A valine on an exposed strand, set between an acidic loop and a proline-containing stretch of chain, marks the binding site on this target, an iron-sulfur cluster biosynthesis family protein from Bacillaceae. All structures and changes in binding described here are computed by structure prediction, and none is measured at the bench.

Target sequence: MELKVTSEAKTKLQSLNPENKRYLRLFYDTEGCGCGVNGVPTLRWTEKRTDWDQEVESDEFEVIVHKQQAVFFNKQLRLAVSNGSLRLSSPNEILNPVIPGSEVMKGDSI

Starting minibinder, 63 residues: GEEDEDFDQYLRSLRRRYLRQVRENGLSRDEVRRQSRWYMRRYGRYRPEYAERLREMFREVLQ

Predicted complex (target, then binder):
């Protein structure tokens, strides 16, 4: 699994990390589903990782994803900025067209 | 604009996923309605028109 990050997305993500947390987490948010199957792919800055996390290749950041959530992400991912907002995509689909900065800054909380 | 086309592509993908789950995997109509409200709140807070477009898409899934 690999995450490519554009220059604009890198700058924006760095601005959302004032506490200099170490890891960028790919996070599949199922809060609204209750079933654990449908969710929204998003991002969170996080300080710690566990053995339940796996690495995602990226030139720009130390990127991780929970092993049980990896299935919800494609092998090749791209983060860009579209109209001022973070946009997550793969070659064949848009996983999330708008990732708000407030979600990225939620951190290690659930 | 490009943002609107991105959201349209996202909606088409989301629609296909929900149609499959309803028709092939037994996802209930009540569960689709509950989840639709979550998507509408999430995206409508950033772009109010996105909530309306999500509502229309989920109506098609339930037809």

The binder's first helix runs along target Asn83, Arg87, Ile94 and Pro97. Its second helix covers the valine, Val40, and reaches target Asp29 and Glu103. Each variant is built from and compared with the incumbent, the best design so far.

## Variant 1: Trp38 to His

Mutating binder Trp38 to His sharply lowers predicted affinity. The indole lies across target Asp29, Glu31, Gly32, Gly39 and Val40, whereas the His variant cannot be placed reliably. The smaller ring probably leaves too much of this surface uncovered in the starting design.

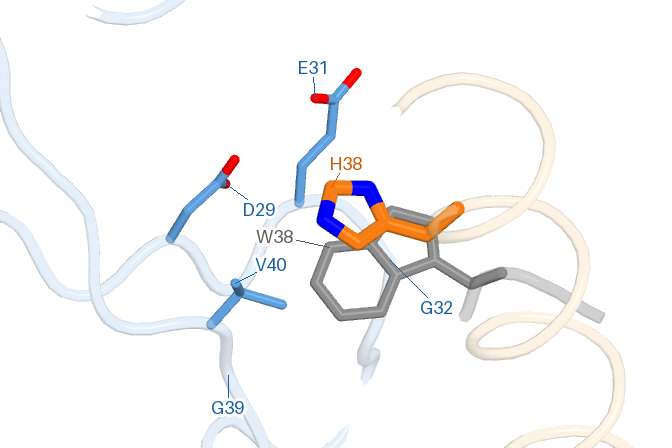
Trp38 to His near target Asp29, Glu31 and Val40, with the old side chain gray, the new one orange and target residues blue. These views use one predicted model apiece and draw its polar contacts as dashes; the description keeps to bonds found in a majority of the models.

## Variant 2: Tyr46 to Trp

Binder Tyr46 to Trp underperforms in silico. The tyrosine has no persistent target contact at this stage, while the tryptophan reaches target Ser85 and Val98. Added contact brings no benefit, and the contacts do not explain the decline.

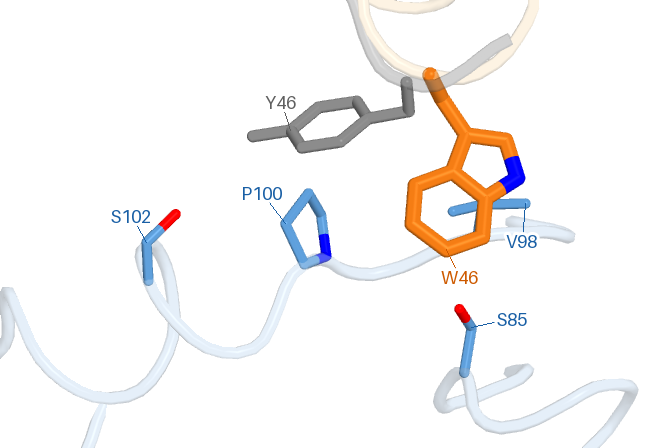
Tyr46 to Trp near target Ser85, Val98 and Pro100.

## Variant 3: Tyr10 to Trp

With binder Tyr10 changed to Trp, the design scores above the incumbent and replaces it. Tyrosine rests against target Pro97 alone. Tryptophan spans Ile94 and Pro97 and hydrogen-bonds to the Leu95 backbone. The indole appears well suited to a strand offering both nonpolar side chains and an available backbone partner for its NH.

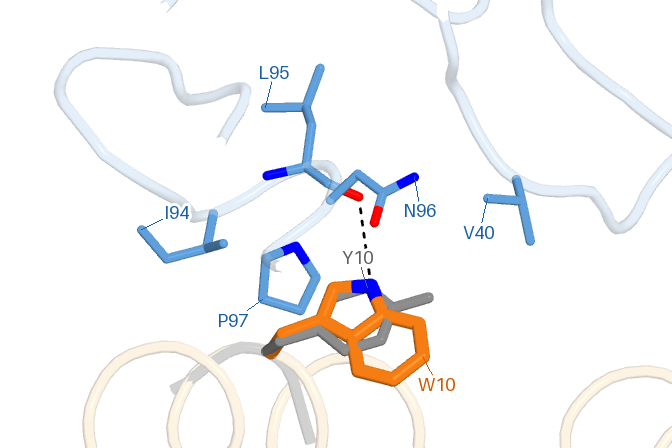
Tyr10 to Trp beside target Ile94, Leu95 and Pro97.

## Variant 4: Tyr39 to Phe

Binder Tyr39 to Phe ranks lower. The ring still meets target Val40, but the hydrogen bond to the target Gly39 backbone goes with the hydroxyl, and binder Trp38 also loses contact with that glycine. The hydroxyl may help hold the second helix against this loop.

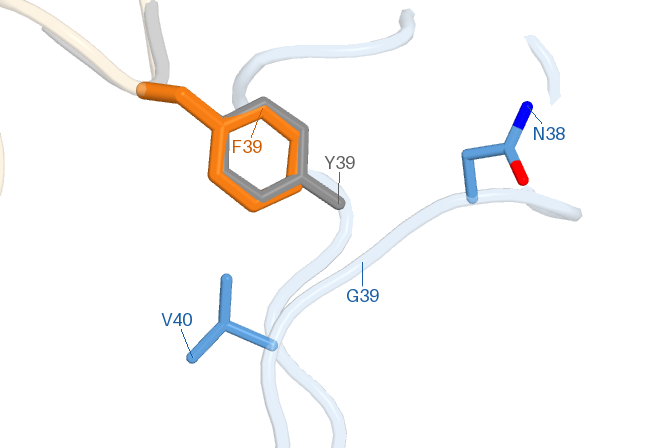
Tyr39 to Phe beside target Gly39 and Val40.

## Variant 5: Phe7 to Ile

Replacing binder Phe7 with Ile causes a large fall in predicted affinity. Isoleucine contacts target Pro97, which the phenylalanine now only grazes. However, binder Trp10 loses its bond to target Leu95, and binder Gln9 leaves target Ile94. Despite new polar contacts elsewhere, the branched side chain seems to unseat the first helix.

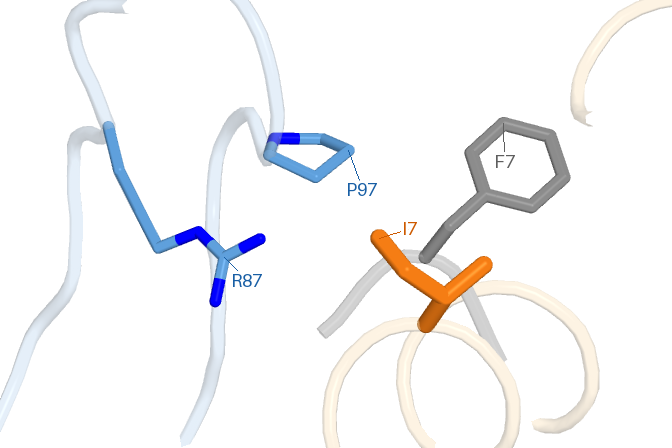
Phe7 to Ile near target Arg87 and Pro97.

## Variant 6: Glu3 to Gln

Binder Glu3 to Gln outperforms the incumbent in silico and is carried forward. Glutamine keeps the interactions with target Asn83, adds hydrogen bonding to Ser82 and touches Val98. Unlike a carboxylate, its amide can donate a hydrogen bond, which plausibly suits the backbone of this uncharged turn.

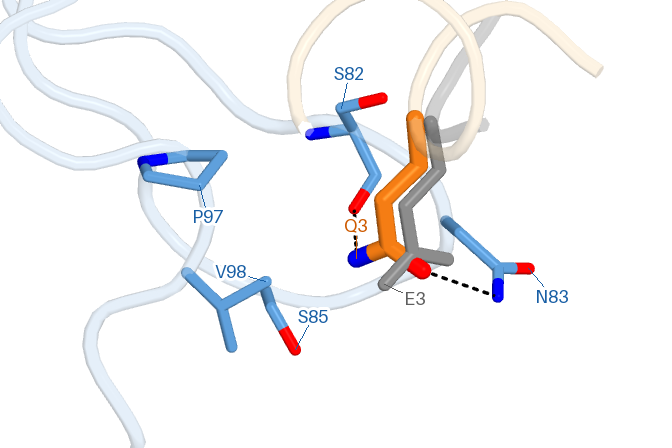
Glu3 to Gln near target Ser82, Asn83 and Val98.

## Variant 7: Ser36 to Lys, Trp38 to His, Arg42 to Tyr

Together, the binder mutations Ser36 to Lys, Trp38 to His and Arg42 to Tyr score far below the incumbent. Position 36 has no stable target contact as either residue. His38 hydrogen-bonds to target Asp29 and Glu31. Tyr42 trades arginine's salt bridges with target Asp29 and Glu103 for contact with Pro100 and a hydrogen bond to Thr42. These plausible contacts do not reveal which mutation is responsible.

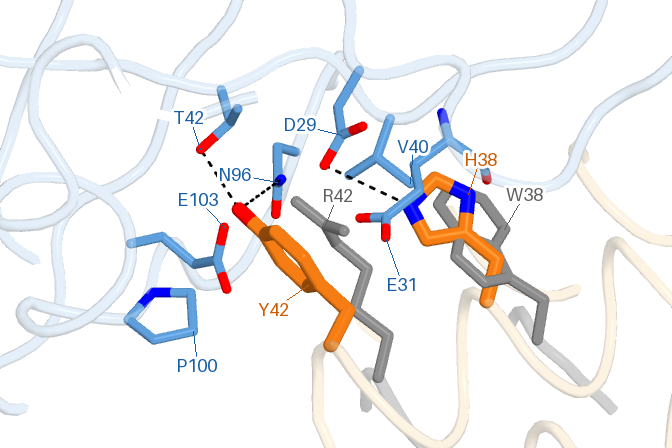
Trp38 to His and Arg42 to Tyr near target Asp29, Glu31, Thr42 and Glu103.

## Variant 8: Glu2 to Gln, Trp38 to His, Arg42 to Tyr

Predicted affinity rises when binder Glu2 to Gln accompanies Trp38 to His and Arg42 to Tyr, and all three pass into the new incumbent. Position 2 only brushes target Ser82 before and after. His38 covers target Asp29, Thr30, Glu31 and Val40. Tyr42 lies against target Val40, Pro100 and Glu103 and hydrogen-bonds to Thr42 and Asn96, while binder Arg41 gains a salt bridge with target Glu31.

The same His and Tyr pair appears in variant 7. Lys36 may be harmful, Gln2 helpful, or both; the comparison cannot separate them.

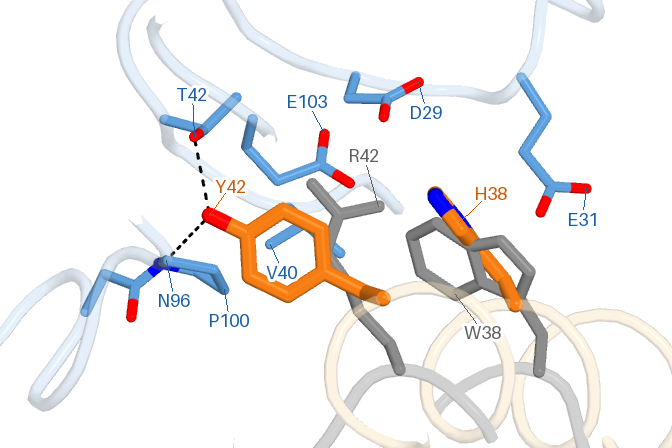
Trp38 to His and Arg42 to Tyr near target Asp29, Val40, Thr42 and Asn96.

## Variant 9: Arg17 to Ile

Binder Arg17 to Ile ranks much lower. Both residues make only glancing contact with the target loop at Asn38, but binder Gln21 and Gln35 lose their hold on that asparagine. The cost is probably indirect, perhaps through a shift in how the helices meet the loop.

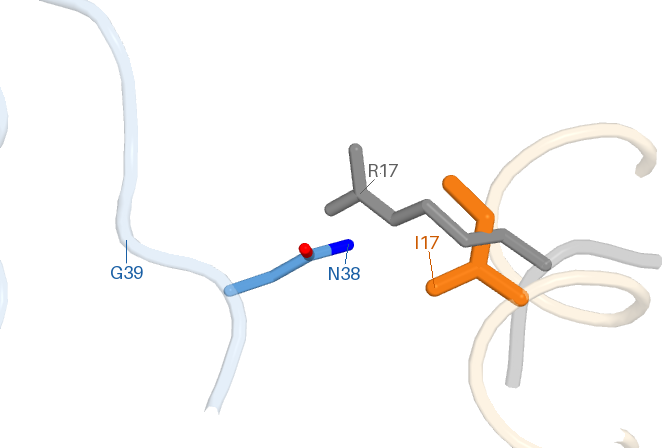
Arg17 to Ile near target Asn38 and Gly39.

## Variant 10: Gln3 to Ser, Trp10 to Gln, Gln35 to Arg

A binder carrying Gln3 to Ser, Trp10 to Gln and Gln35 to Arg underperforms severely in silico. The original residues engage target Ser82, the Ile94 to Pro97 stretch and Asn38, respectively, and the variant has no dependable binding position. Losing the indole is a likely contributor, though its share is not isolated.

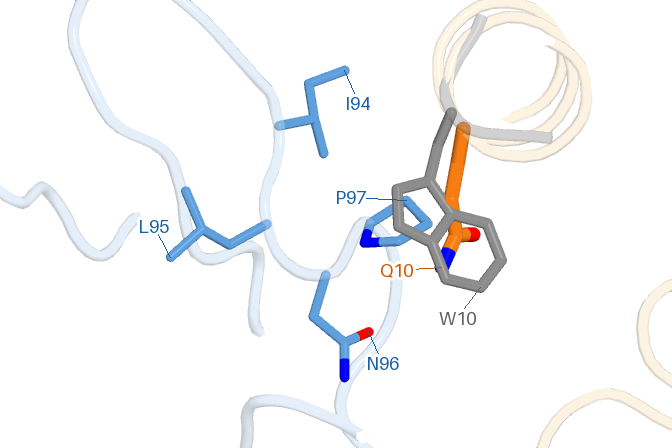
Trp10 to Gln, with the variant superimposed on the incumbent's pose, beside target Ile94, Leu95 and Pro97.

## Variant 11: Gln35 to Met, Tyr43 to Phe, Tyr50 to Phe

Changing binder Gln35 to Met, Tyr43 to Phe and Tyr50 to Phe lowers predicted affinity. Met35 keeps contact with target Asn38 and adds Gly39, and both phenylalanines still meet target Val98. Position 43, however, forfeits hydrogen bonds to target Asn96 and the Val98 backbone. That loss is a reasonable suspect, although the other mutations may contribute.

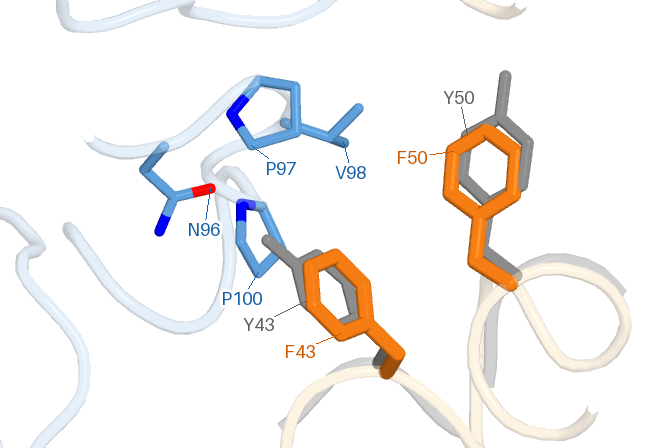
Tyr43 to Phe and Tyr50 to Phe near target Asn96 and Val98.

## Variant 12: Gln21 to Asn, His38 to Phe, Tyr42 to Arg

The combination of binder Gln21 to Asn, His38 to Phe and Tyr42 to Arg scores far below the incumbent. The shorter Asn21 loses the hydrogen bond to target Asn38, and Phe38 gives up target Asp29 and Thr30. Arg42 regains its salt bridges but abandons target Thr42, Asn96 and Pro100. Any of these losses could matter.

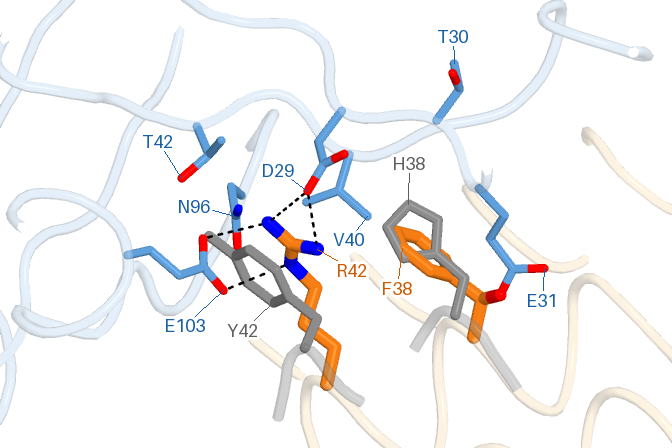
His38 to Phe and Tyr42 to Arg near target Asp29, Thr30, Thr42 and Glu103.

## Variant 13: His38 to Phe

On its own, binder His38 to Phe ranks lower. The ring covers similar ground, exchanging target Thr30 for Gly32, but binder Arg41 loses its salt bridge with target Glu31 and binder Tyr42 its bond to target Asn96. A polar ring may fit this acidic loop better, although variant 1 shows that histidine does not suit every background.

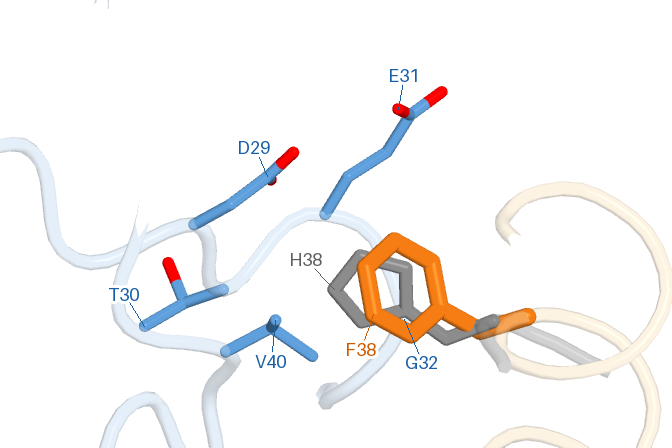
His38 to Phe beside target Asp29, Thr30, Glu31 and Gly32.

## Variant 14: Gln21 to Lys

Binder Gln21 to Lys leaves predicted affinity essentially unchanged, so the incumbent keeps Gln21. Lysine preserves the hydrogen bond to target Asn38 and also lies against that residue. Either long polar side chain appears adequate.

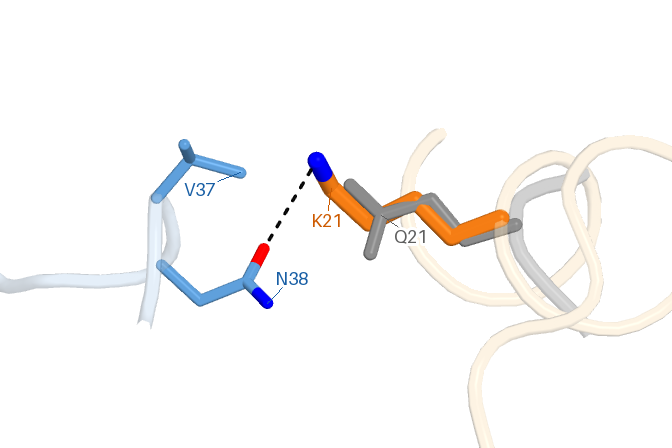
Gln21 to Lys near target Val37 and Asn38.

## Variant 15: Tyr42 to Arg

Reverting binder Tyr42 to Arg underperforms in silico. Salt bridges with target Asp29 and Glu103 return, but contacts with Thr42, Asn96 and Pro100 vanish, and binder His38 withdraws from target Asp29, Thr30 and Val40. This comparison isolates a benefit of tyrosine when His38 is present. It also echoes variant 1, suggesting that histidine relies on its aromatic neighbor.

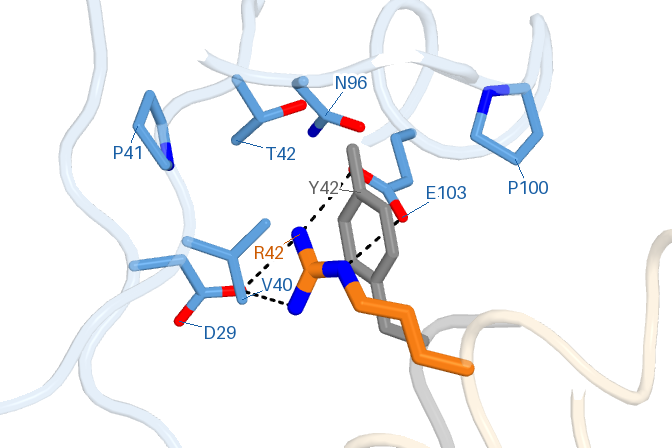
Tyr42 to Arg near target Asp29, Thr42, Asn96 and Glu103.

## Variant 16: Tyr50 to Asp

Predicted affinity falls steeply with binder Tyr50 to Asp. The tyrosine, on the third helix, covers target Val98, while aspartate makes no lasting target contact. Binder Gln3 also loses its bond to the target Ser82 backbone. A short, charged side chain is probably a poor partner for this nonpolar patch.

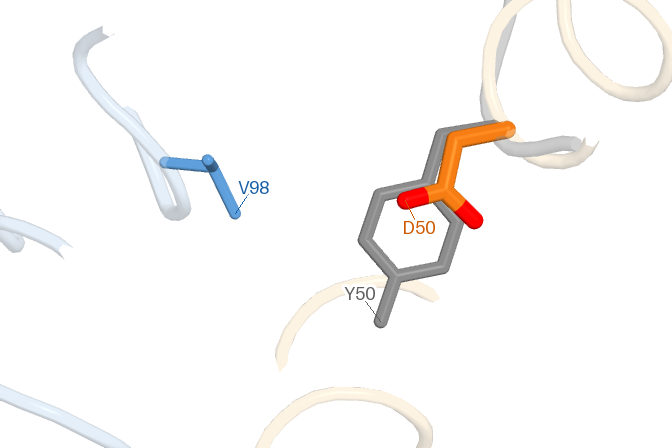
Tyr50 to Asp near target Val98.

## The final design and the target's preferences

Variant 8 is the best overall, ranking far above the starting design with a confidently predicted interface. It carries Glu2 to Gln, Glu3 to Gln, Tyr10 to Trp, Trp38 to His and Arg42 to Tyr.

Final sequence: GQQDEDFDQWLRSLRRRYLRQVRENGLSRDEVRRQSRHYMRYYGRYRPEYAERLREMFREVLQ

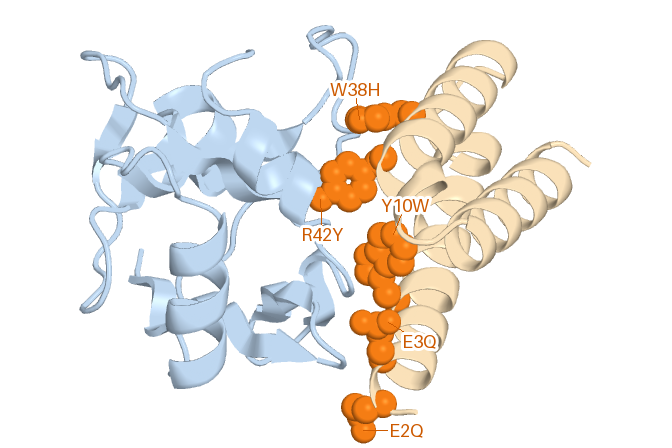
The final complex, with the target pale blue, the binder pale orange and side chains that differ from the start as orange spheres.

The predictions favor aromatic side chains that combine nonpolar contact with hydrogen bonding. On the binder's first helix, Trp10 covers target Ile94 and Pro97 while bonding to the Leu95 backbone. Gln3 offers a neutral amide to target Ser82, and Asp6 pairs with target Arg87. Position 21 accepts Gln or Lys opposite target Asn38.

On the second helix, the predictions favor His38 together with Tyr42, spanning the target's acidic loop, Val40, Thr42 and Asn96, with binder Arg41 facing target Glu31. Binder Tyr39 ranks higher with its hydroxyl, and Tyr43 may need one too. Target Val98 is surrounded by binder Tyr43, Tyr46, Arg47 and Tyr50.

The changes to avoid, according to the predictions, are His38 without Tyr42, Phe at 38 or 39, Trp at 46 and Asp at 50. Ile in place of binder Phe7 or Arg17 is also strongly disfavored, even though both original residues make little direct contact with the target.